Engineer: The target is an XRE family transcriptional regulator from Betaproteobacteria.

Target sequence: MSPFSHSLHSLRVRHGLRQVELAKLIGYEQSYISALEVGLKGPPTDEFLERVSAAMALTDAEKDGLRTAALASQRKLVIEPDAPPDIYWLLSDLRDEVEHLTPLQVRMIRDVLALRGTMHESREPVRRLKRRTSMEAPM

Starting binder: SREILKKFNKFLLIIYEILAKEDVTKEELKKLKKKIKKVKKEIYKYYKKALKKAEEEGYEEYYYLKYSYKIMYYNLEEHMLDVEEKIEELE

Here is the predicted structure of the unmutated complex.
Amino acid sequence: MSPFSHSLHSLRVRHGLRQVELAKLIGYEQSYISALEVGLKGPPTDEFLERVSAAMALTDAEKDGLRTAALASQRKLVIEPDAPPDIYWLLSDLRDEVEHLTPLQVRMIRDVLALRGTMHESREPVRRLKRRTSMEAPM
Amino acid sequence: SREILKKFNKFLLIIYEILAKEDVTKEELKKLKKKIKKVKKEIYKYYKKALKKAEEEGYEEYYYLKYSYKIMYYNLEEHMLDVEEKIEELE
Repeated sequence: MSPFSHSLHSLRVRHGLRQVELAKLIGYEQSYISALEVGLKGPPTDEFLERVSAAMALTDAEKDGLRTAALASQRKLVIEPDAPPDIYWLLSDLRDEVEHLTPLQVRMIRDVLALRGTMHESREPVRRLKRRTSMEAPM
Repeated sequence: SREILKKFNKFLLIIYEILAKEDVTKEELKKLKKKIKKVKKEIYKYYKKALKKAEEEGYEEYYYLKYSYKIMYYNLEEHMLDVEEKIEELE
């Protein structure tokens, strides 16, 4: 179940809305809302997110949370063609193992990724003025 | 592992097909209501199994699997209300 599915369901229930009532308020089919909440469809369009946010009078924090959950719920990861070979191998390994990862493995992977953010956020790059006549011709 | 979600999706499509019929009968709706109750009971069994496994194996952060079964259950509660409202419209 996606982060968006969980967030949409939780918000709807907290606002005391039936699925059919939310559907009427935002001009969508109830079947679409039902499928989103169970994770059978996603991610939603930006238009859907705007209409839900307006219909529930969401705070800016709630809107941001819902939008973040929608982004995290994307099922495809597309990389640029010039990504390093090691990134390709990493994604290949993940693709092969994603249905078999244990909870501990997922926790460990996410913890490793968090270390990069911590290390880089505490480091400020030193910039030096340099004379540039870079004339190397790759290829 | 994905079999329960595939079965749920297939059942969800059947529910909407029946609810959308212009000539749906009260008997069809009562039959659907019984089927929804049966599927809810099966979902609850899977929920109990997932909870027990999480307790035995210490998967606290993956306790989320039980929440997936909970959401399916609550989704079927919504559709039970939809079916009941449709039956009332035919009376």

Analyst: Every structure and effect discussed here comes from computational prediction rather than measurement.

Engineer: Binder L5 rests against target L40. What does L to E at position 5 do?

Analyst: It is predicted to be tolerated. E5 makes no lasting contact, so the leucine's packing seems dispensable. With no gain, the starting binder remains the parent sequence.

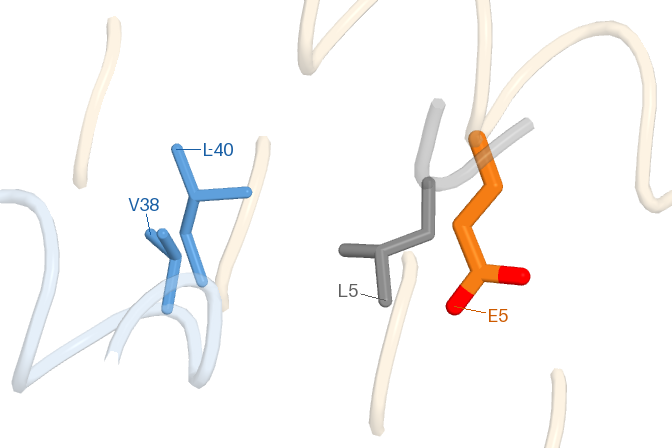
L to E at position 5 near target V38 and L40, with the old side chain gray, the new one orange and target residues blue. In every panel, a dashed line is a polar contact in that particular model; the text counts only contacts that most of the models share.

Engineer: Binder Y16 lies against target S31 and hydrogen-bonds to S34. What about Y to F at position 16?

Analyst: That is predicted to improve binding and enters the parent sequence. F16 loses the hydrogen bond but packs against target Q30, S31 and S34. The ring probably matters more than the hydroxyl, which is costly to strip of water.

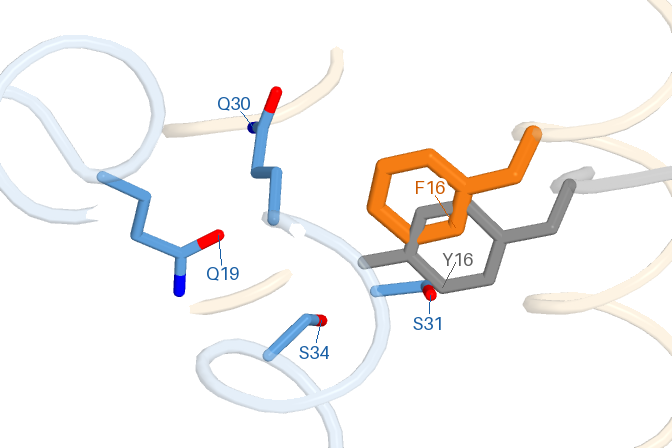
Y to F at position 16, with target Q30, S31 and S34.

Engineer: And H to F at position 79, where histidine hydrogen-bonds to target S34?

Analyst: The variant is predicted to bind worse. F79 only leans on S34, and the binder shifts. A nonpolar ring apparently cannot replace histidine's polar contact.

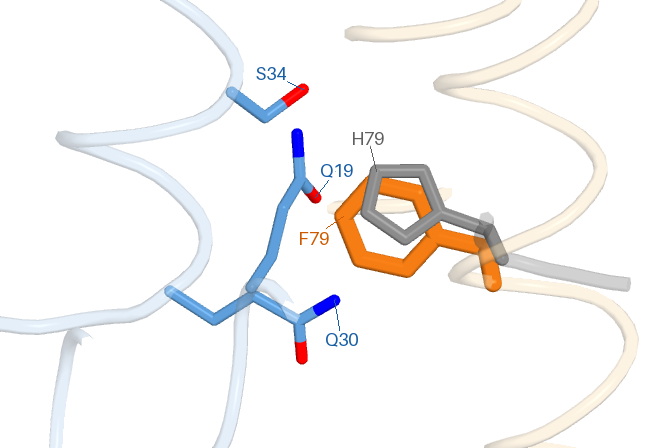
H to F at position 79, with target Q19, Q30 and S34.

Engineer: Take N to S at position 9, E to Q at position 60 and E to D at position 78. On the target, N9 touches L40, E60 grazes H100 and T102, and E78 pairs with R12 and R18 while bonding to the Q19 backbone.

Analyst: The calculation strongly disfavors this. S9 keeps its contact and Q60 gains a backbone hydrogen bond with target L101. D78 still pairs with target R12 but loses R18 and the backbone bond. Aspartate may be too short, though that swap is not isolated.

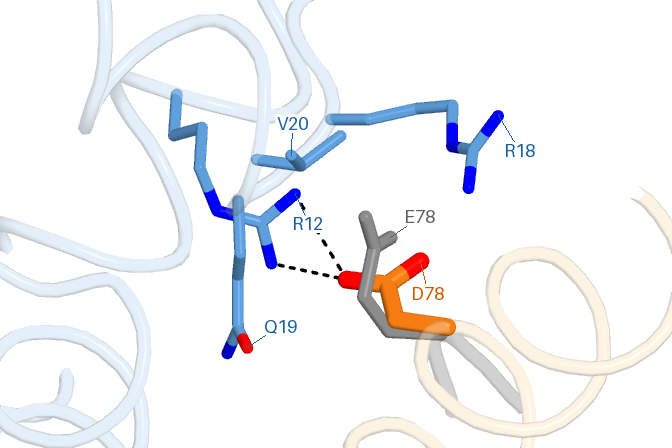
E to D at position 78, with target R12, R18 and Q19.

Engineer: What about K to R at position 66, H to Y at position 79 and L to D at position 81? K66 has no regular partner, H79 bonds to target S34, and L81 lies along target R18.

Analyst: Together they are predicted to be very damaging, with no reliable bound arrangement. Losing the histidine's bond or the leucine's packing could contribute, but the effects cannot be separated.

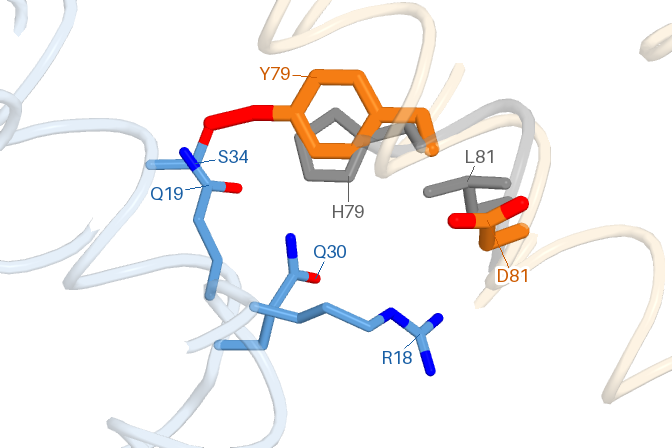
H to Y at position 79 and L to D at position 81, with target R18, Q30 and S34.

Engineer: Binder N75 hydrogen-bonds to target S34 and touches V38. How does N to E at position 75 fare?

Analyst: It is predicted to impair binding greatly. E75 bonds to target Q19 and S34, but brings a negative charge near target E37. Repulsion likely outweighs the added bond.

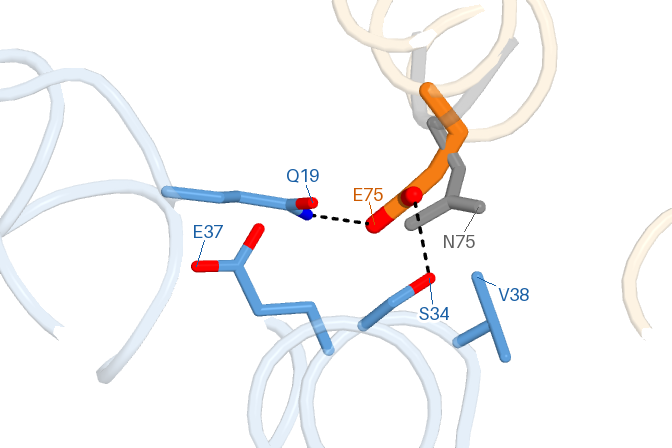
N to E at position 75, with target Q19, S34 and E37.

Engineer: Consider L to V at position 12, Y to K at position 64 and E to S at position 85. L12 skims target S34 and L40, Y64 bonds to the target's L101 backbone, and E85 pairs with target R18.

Analyst: Predicted binding is worse, and the binder moves. V12 stays marginal, K64 approaches the similarly positive target R110, and S85 loses the salt bridge. Either electrostatic change could be responsible.

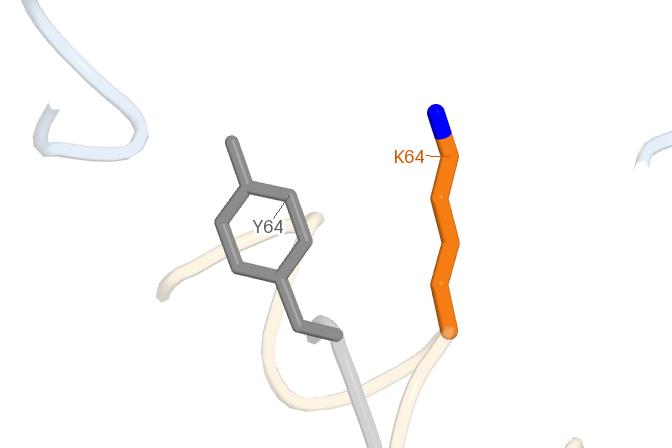
Y to K at position 64, with the old binder overlaid on the new pose.

Engineer: And L to S at position 12, I to F at position 71 and Y to E at position 74? L12 is peripheral, I71 meets target M1, H9 and V38, and Y74 covers target H9.

Analyst: This variant is predicted to bind far worse. S12 remains peripheral, F71 additionally reaches target E37, and E74 hardly meets H9. The binder shifts, and its N75 loses target S34 and V38. Extra bulk at 71 or lost packing at 74 may contribute.

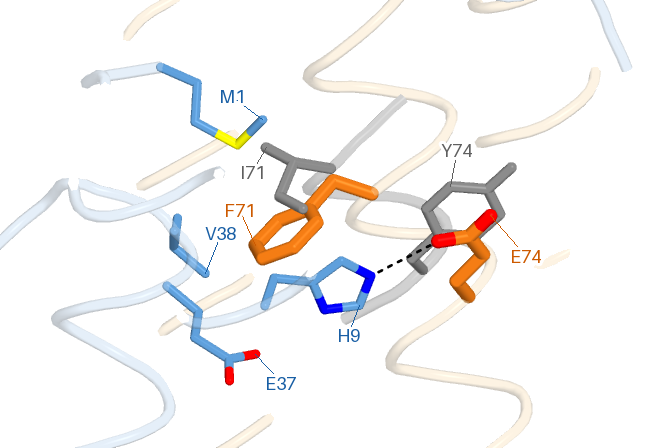
I to F at position 71 and Y to E at position 74, with target M1, H9, E37 and V38.

Engineer: Binder D82 forms a salt bridge with target R18 and bonds to Q30. What does D to L at position 82 do?

Analyst: It is predicted to be advantageous and joins the parent sequence. L82 packs against target V20 and Q30, and the binder resettles, bringing L13 onto target L40 and F16 onto target A35. A side chain with more carbon to pack may suit this spot better than a short carboxylate.

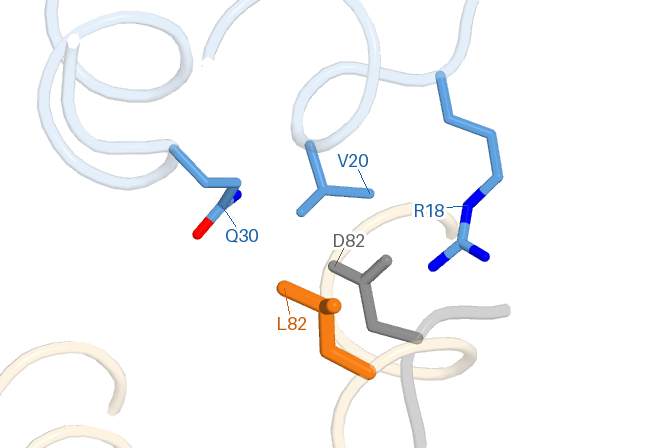
D to L at position 82, with target R18, V20 and Q30.

Engineer: How about E to N at position 60, Y to R at position 67 and L to E at position 82? E60 now has no stable contact, Y67 touches target H6, and L82 meets target V20 and Q30.

Analyst: Predicted binding is about the same, so the parent sequence stands. N60 stays free, R67 keeps H6, and E82 both bonds to and packs against Q30. This hints that position 82 need not be strictly hydrophobic.

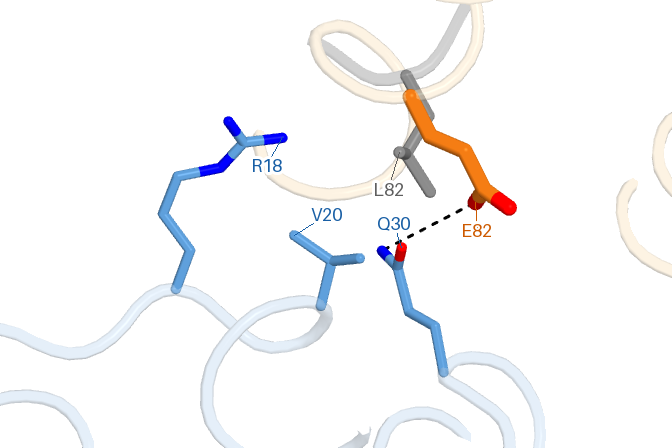
L to E at position 82, with target R18, V20 and Q30.

Engineer: Take L to F at position 5, E to Y at position 61 and Y to E at position 67. L5 now brushes target V38, E61 rests on target P103, and Y67 on target H6.

Analyst: The calculation favors this, and all three swaps enter the parent sequence. Y61 lies against P103, while F5 and E67 only graze target M1 and H6, respectively. Aromatic rings often pack well against proline, but no swap can be credited alone.

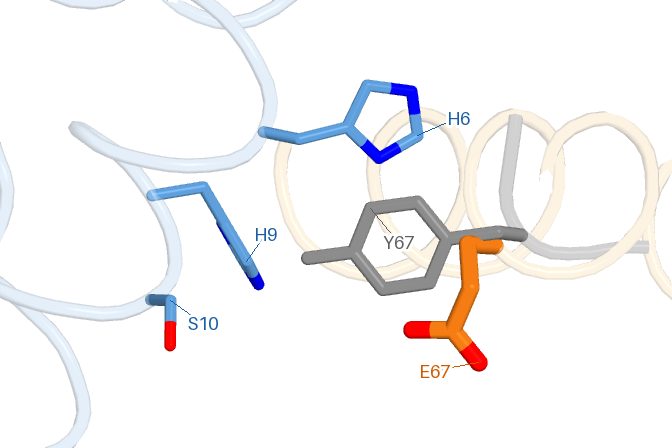
Y to E at position 67, with target H6, H9 and S10.

Engineer: What about F to D at position 16, N to Y at position 75 and E to A at position 78? F16 covers target S31, S34 and A35, N75 bonds to target S34, and E78 engages target R12, R18 and Q19.

Analyst: The combination is predicted to impair binding severely, and no convincing complex emerges. Removing ring packing, a compact hydrogen-bonding amide and a salt bridge together probably dismantles the interface's center.

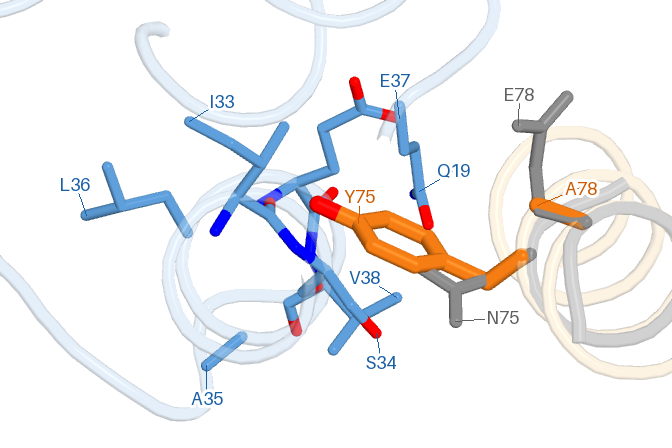
N to Y at position 75 and E to A at position 78, overlaid on the earlier pose near target Q19, S34 and V38.

Engineer: Binder F5 only skims target M1. And F to Q at position 5?

Analyst: It is predicted to be neutral and is not kept. Q5 bonds to the target's V38 backbone, while binder L82 loses target V20. Position 5 again looks permissive.

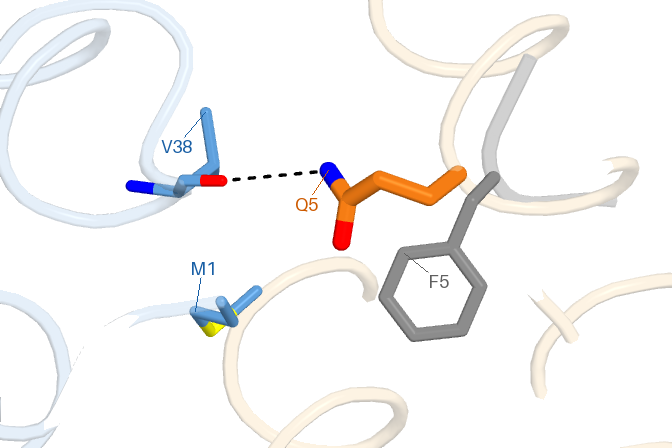
F to Q at position 5, with target M1 and V38.

Engineer: In this parent sequence, N75 bonds to the side chain and backbone of target S34 and touches V38. What does N to E at position 75 do here?

Analyst: It is predicted to be damaging, though less so than before. E75 again bonds to target Q19 and S34 beside E37, suggesting the same charge conflict.

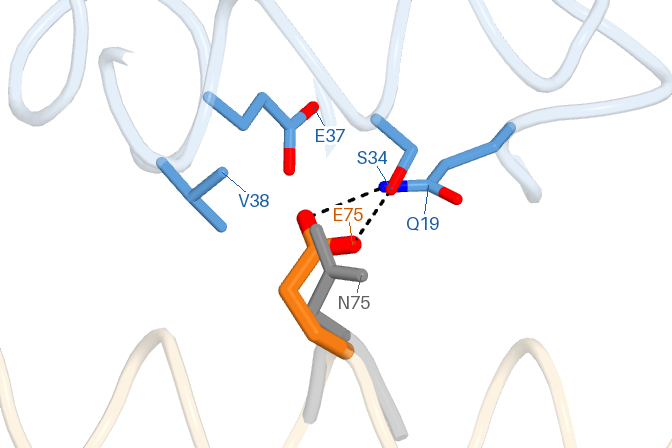
N to E at position 75, with target S34, E37 and V38.

Engineer: Y59, in a binder loop, contacts target P103, L104 and R107. How does Y to I at position 59 fare?

Analyst: The calculation shows little change, so Y59 stays. I59 just brushes P103, which suggests the ring's broader contact adds little.

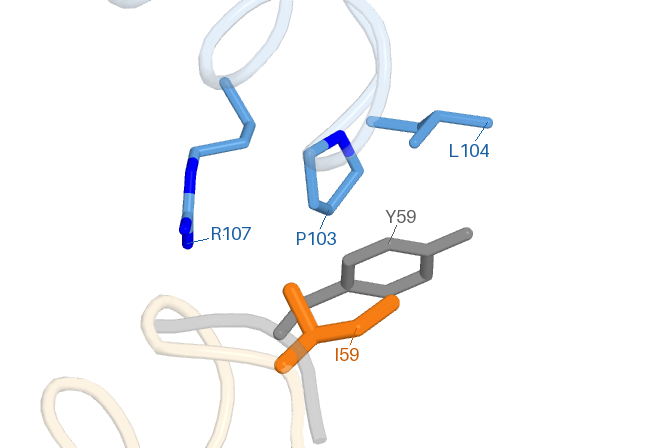
Y to I at position 59, with target P103, L104 and R107.

Engineer: Binder H79 now hydrogen-bonds to target Q30. What about H to L at position 79?

Analyst: Predicted binding is far worse, and the binder cannot be placed reliably. Like phenylalanine, leucine lacks the polar atoms this site seems to prefer.

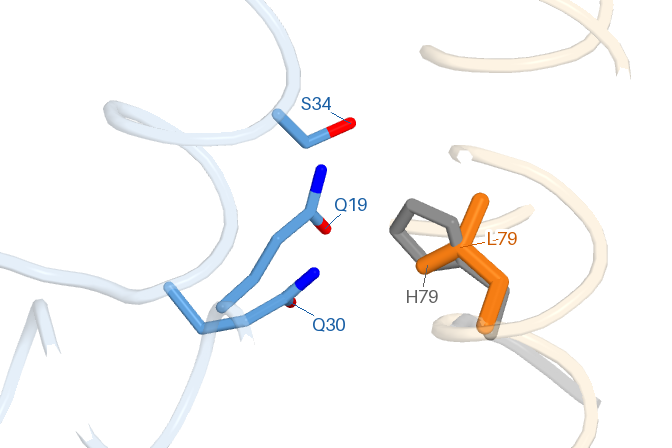
H to L at position 79, overlaid on the earlier pose near target Q19, Q30 and S34.

Engineer: Consider F to I at position 5, F to L at position 16 and E to Y at position 78. F5 grazes target M1, F16 covers target S31, S34 and A35, and E78 pairs with target R12.

Analyst: This is strongly disfavored by the calculation, leaving no trustworthy arrangement. Losing the salt bridge is a plausible cause, although E78 never changes alone.

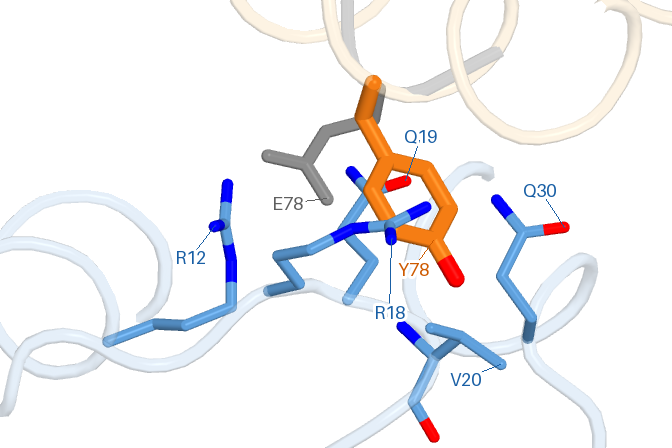
E to Y at position 78, overlaid on the earlier pose near target R12, R18 and Q19.

Engineer: And E to L at position 67, H to L at position 79 and L to E at position 82? E67 skims target H6, H79 bonds to target Q30, and L82 meets target V20 and Q30.

Analyst: The variant is predicted to bind worse. L67 settles against H6 and E82 retains the packing, but L79 makes only glancing contact and binder E85 loses target R18. The penalty is milder than with L79 alone, so the other swaps apparently compensate in part.

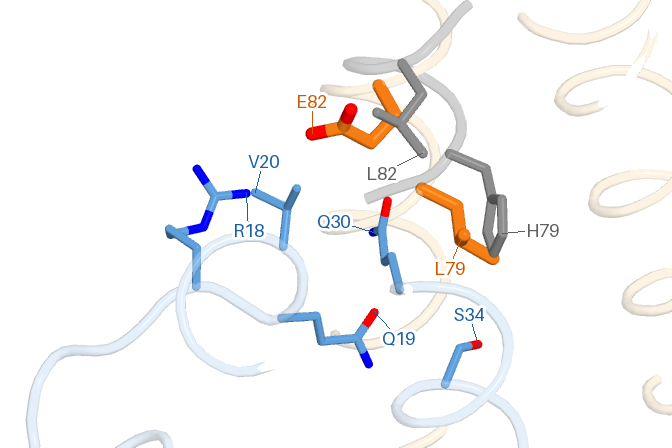
L to E at position 82 and H to L at position 79, with target R18, V20, Q30 and S34.

Engineer: What does Y to E at position 59 do, given the ring's contact with target P103, L104 and R107?

Analyst: It is predicted to be tolerated, without displacing the parent sequence. E59 trades that packing for a salt bridge with R107, consistent with an undemanding position.

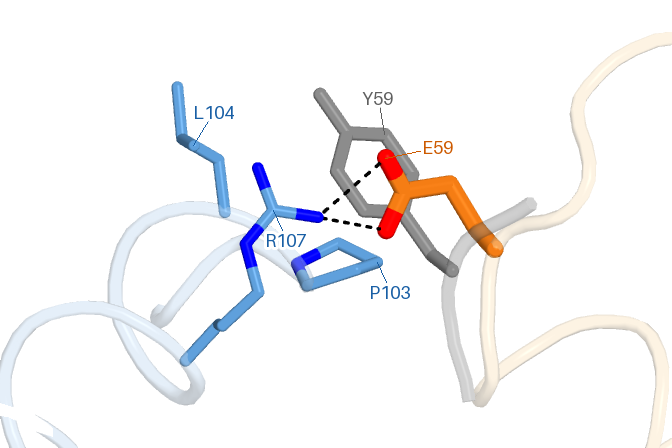
Y to E at position 59, with target P103, L104 and R107.

Engineer: Which design comes out best overall?

Analyst: The one carrying F5, F16, Y61, E67 and L82, predicted to bind far better than the start: SREIFKKFNKFLLIIFEILAKEDVTKEELKKLKKKIKKVKKEIYKYYKKALKKAEEEGYEYYYYLKESYKIMYYNLEEHMLLVEEKIEELE

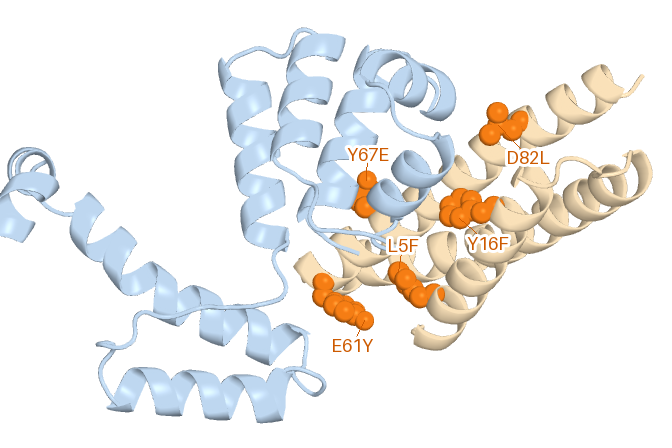
The final complex, with the target pale blue, the binder pale orange and side chains that differ from the start as orange spheres.

Engineer: What does this target want from a binder?

Analyst: The predictions favor a polar center on the binder's third helix: a neutral amide at 75 for target S34, histidine at 79 for target Q30 or S34, and probably glutamate at 78 to reach target R12, R18 and Q19. Around it they favor packing, with phenylalanine at 16 over target S31, S34 and A35, and leucine rather than aspartate at 82 beside target V20 and Q30. Combined swaps less firmly support keeping binder Y61, I71, L81 and E85, while positions 5 and 59 accept varied side chains. The calculations argue against negative charge at 75 beside target E37, nonpolar replacements at 79, and shortening or removing the acid at 78.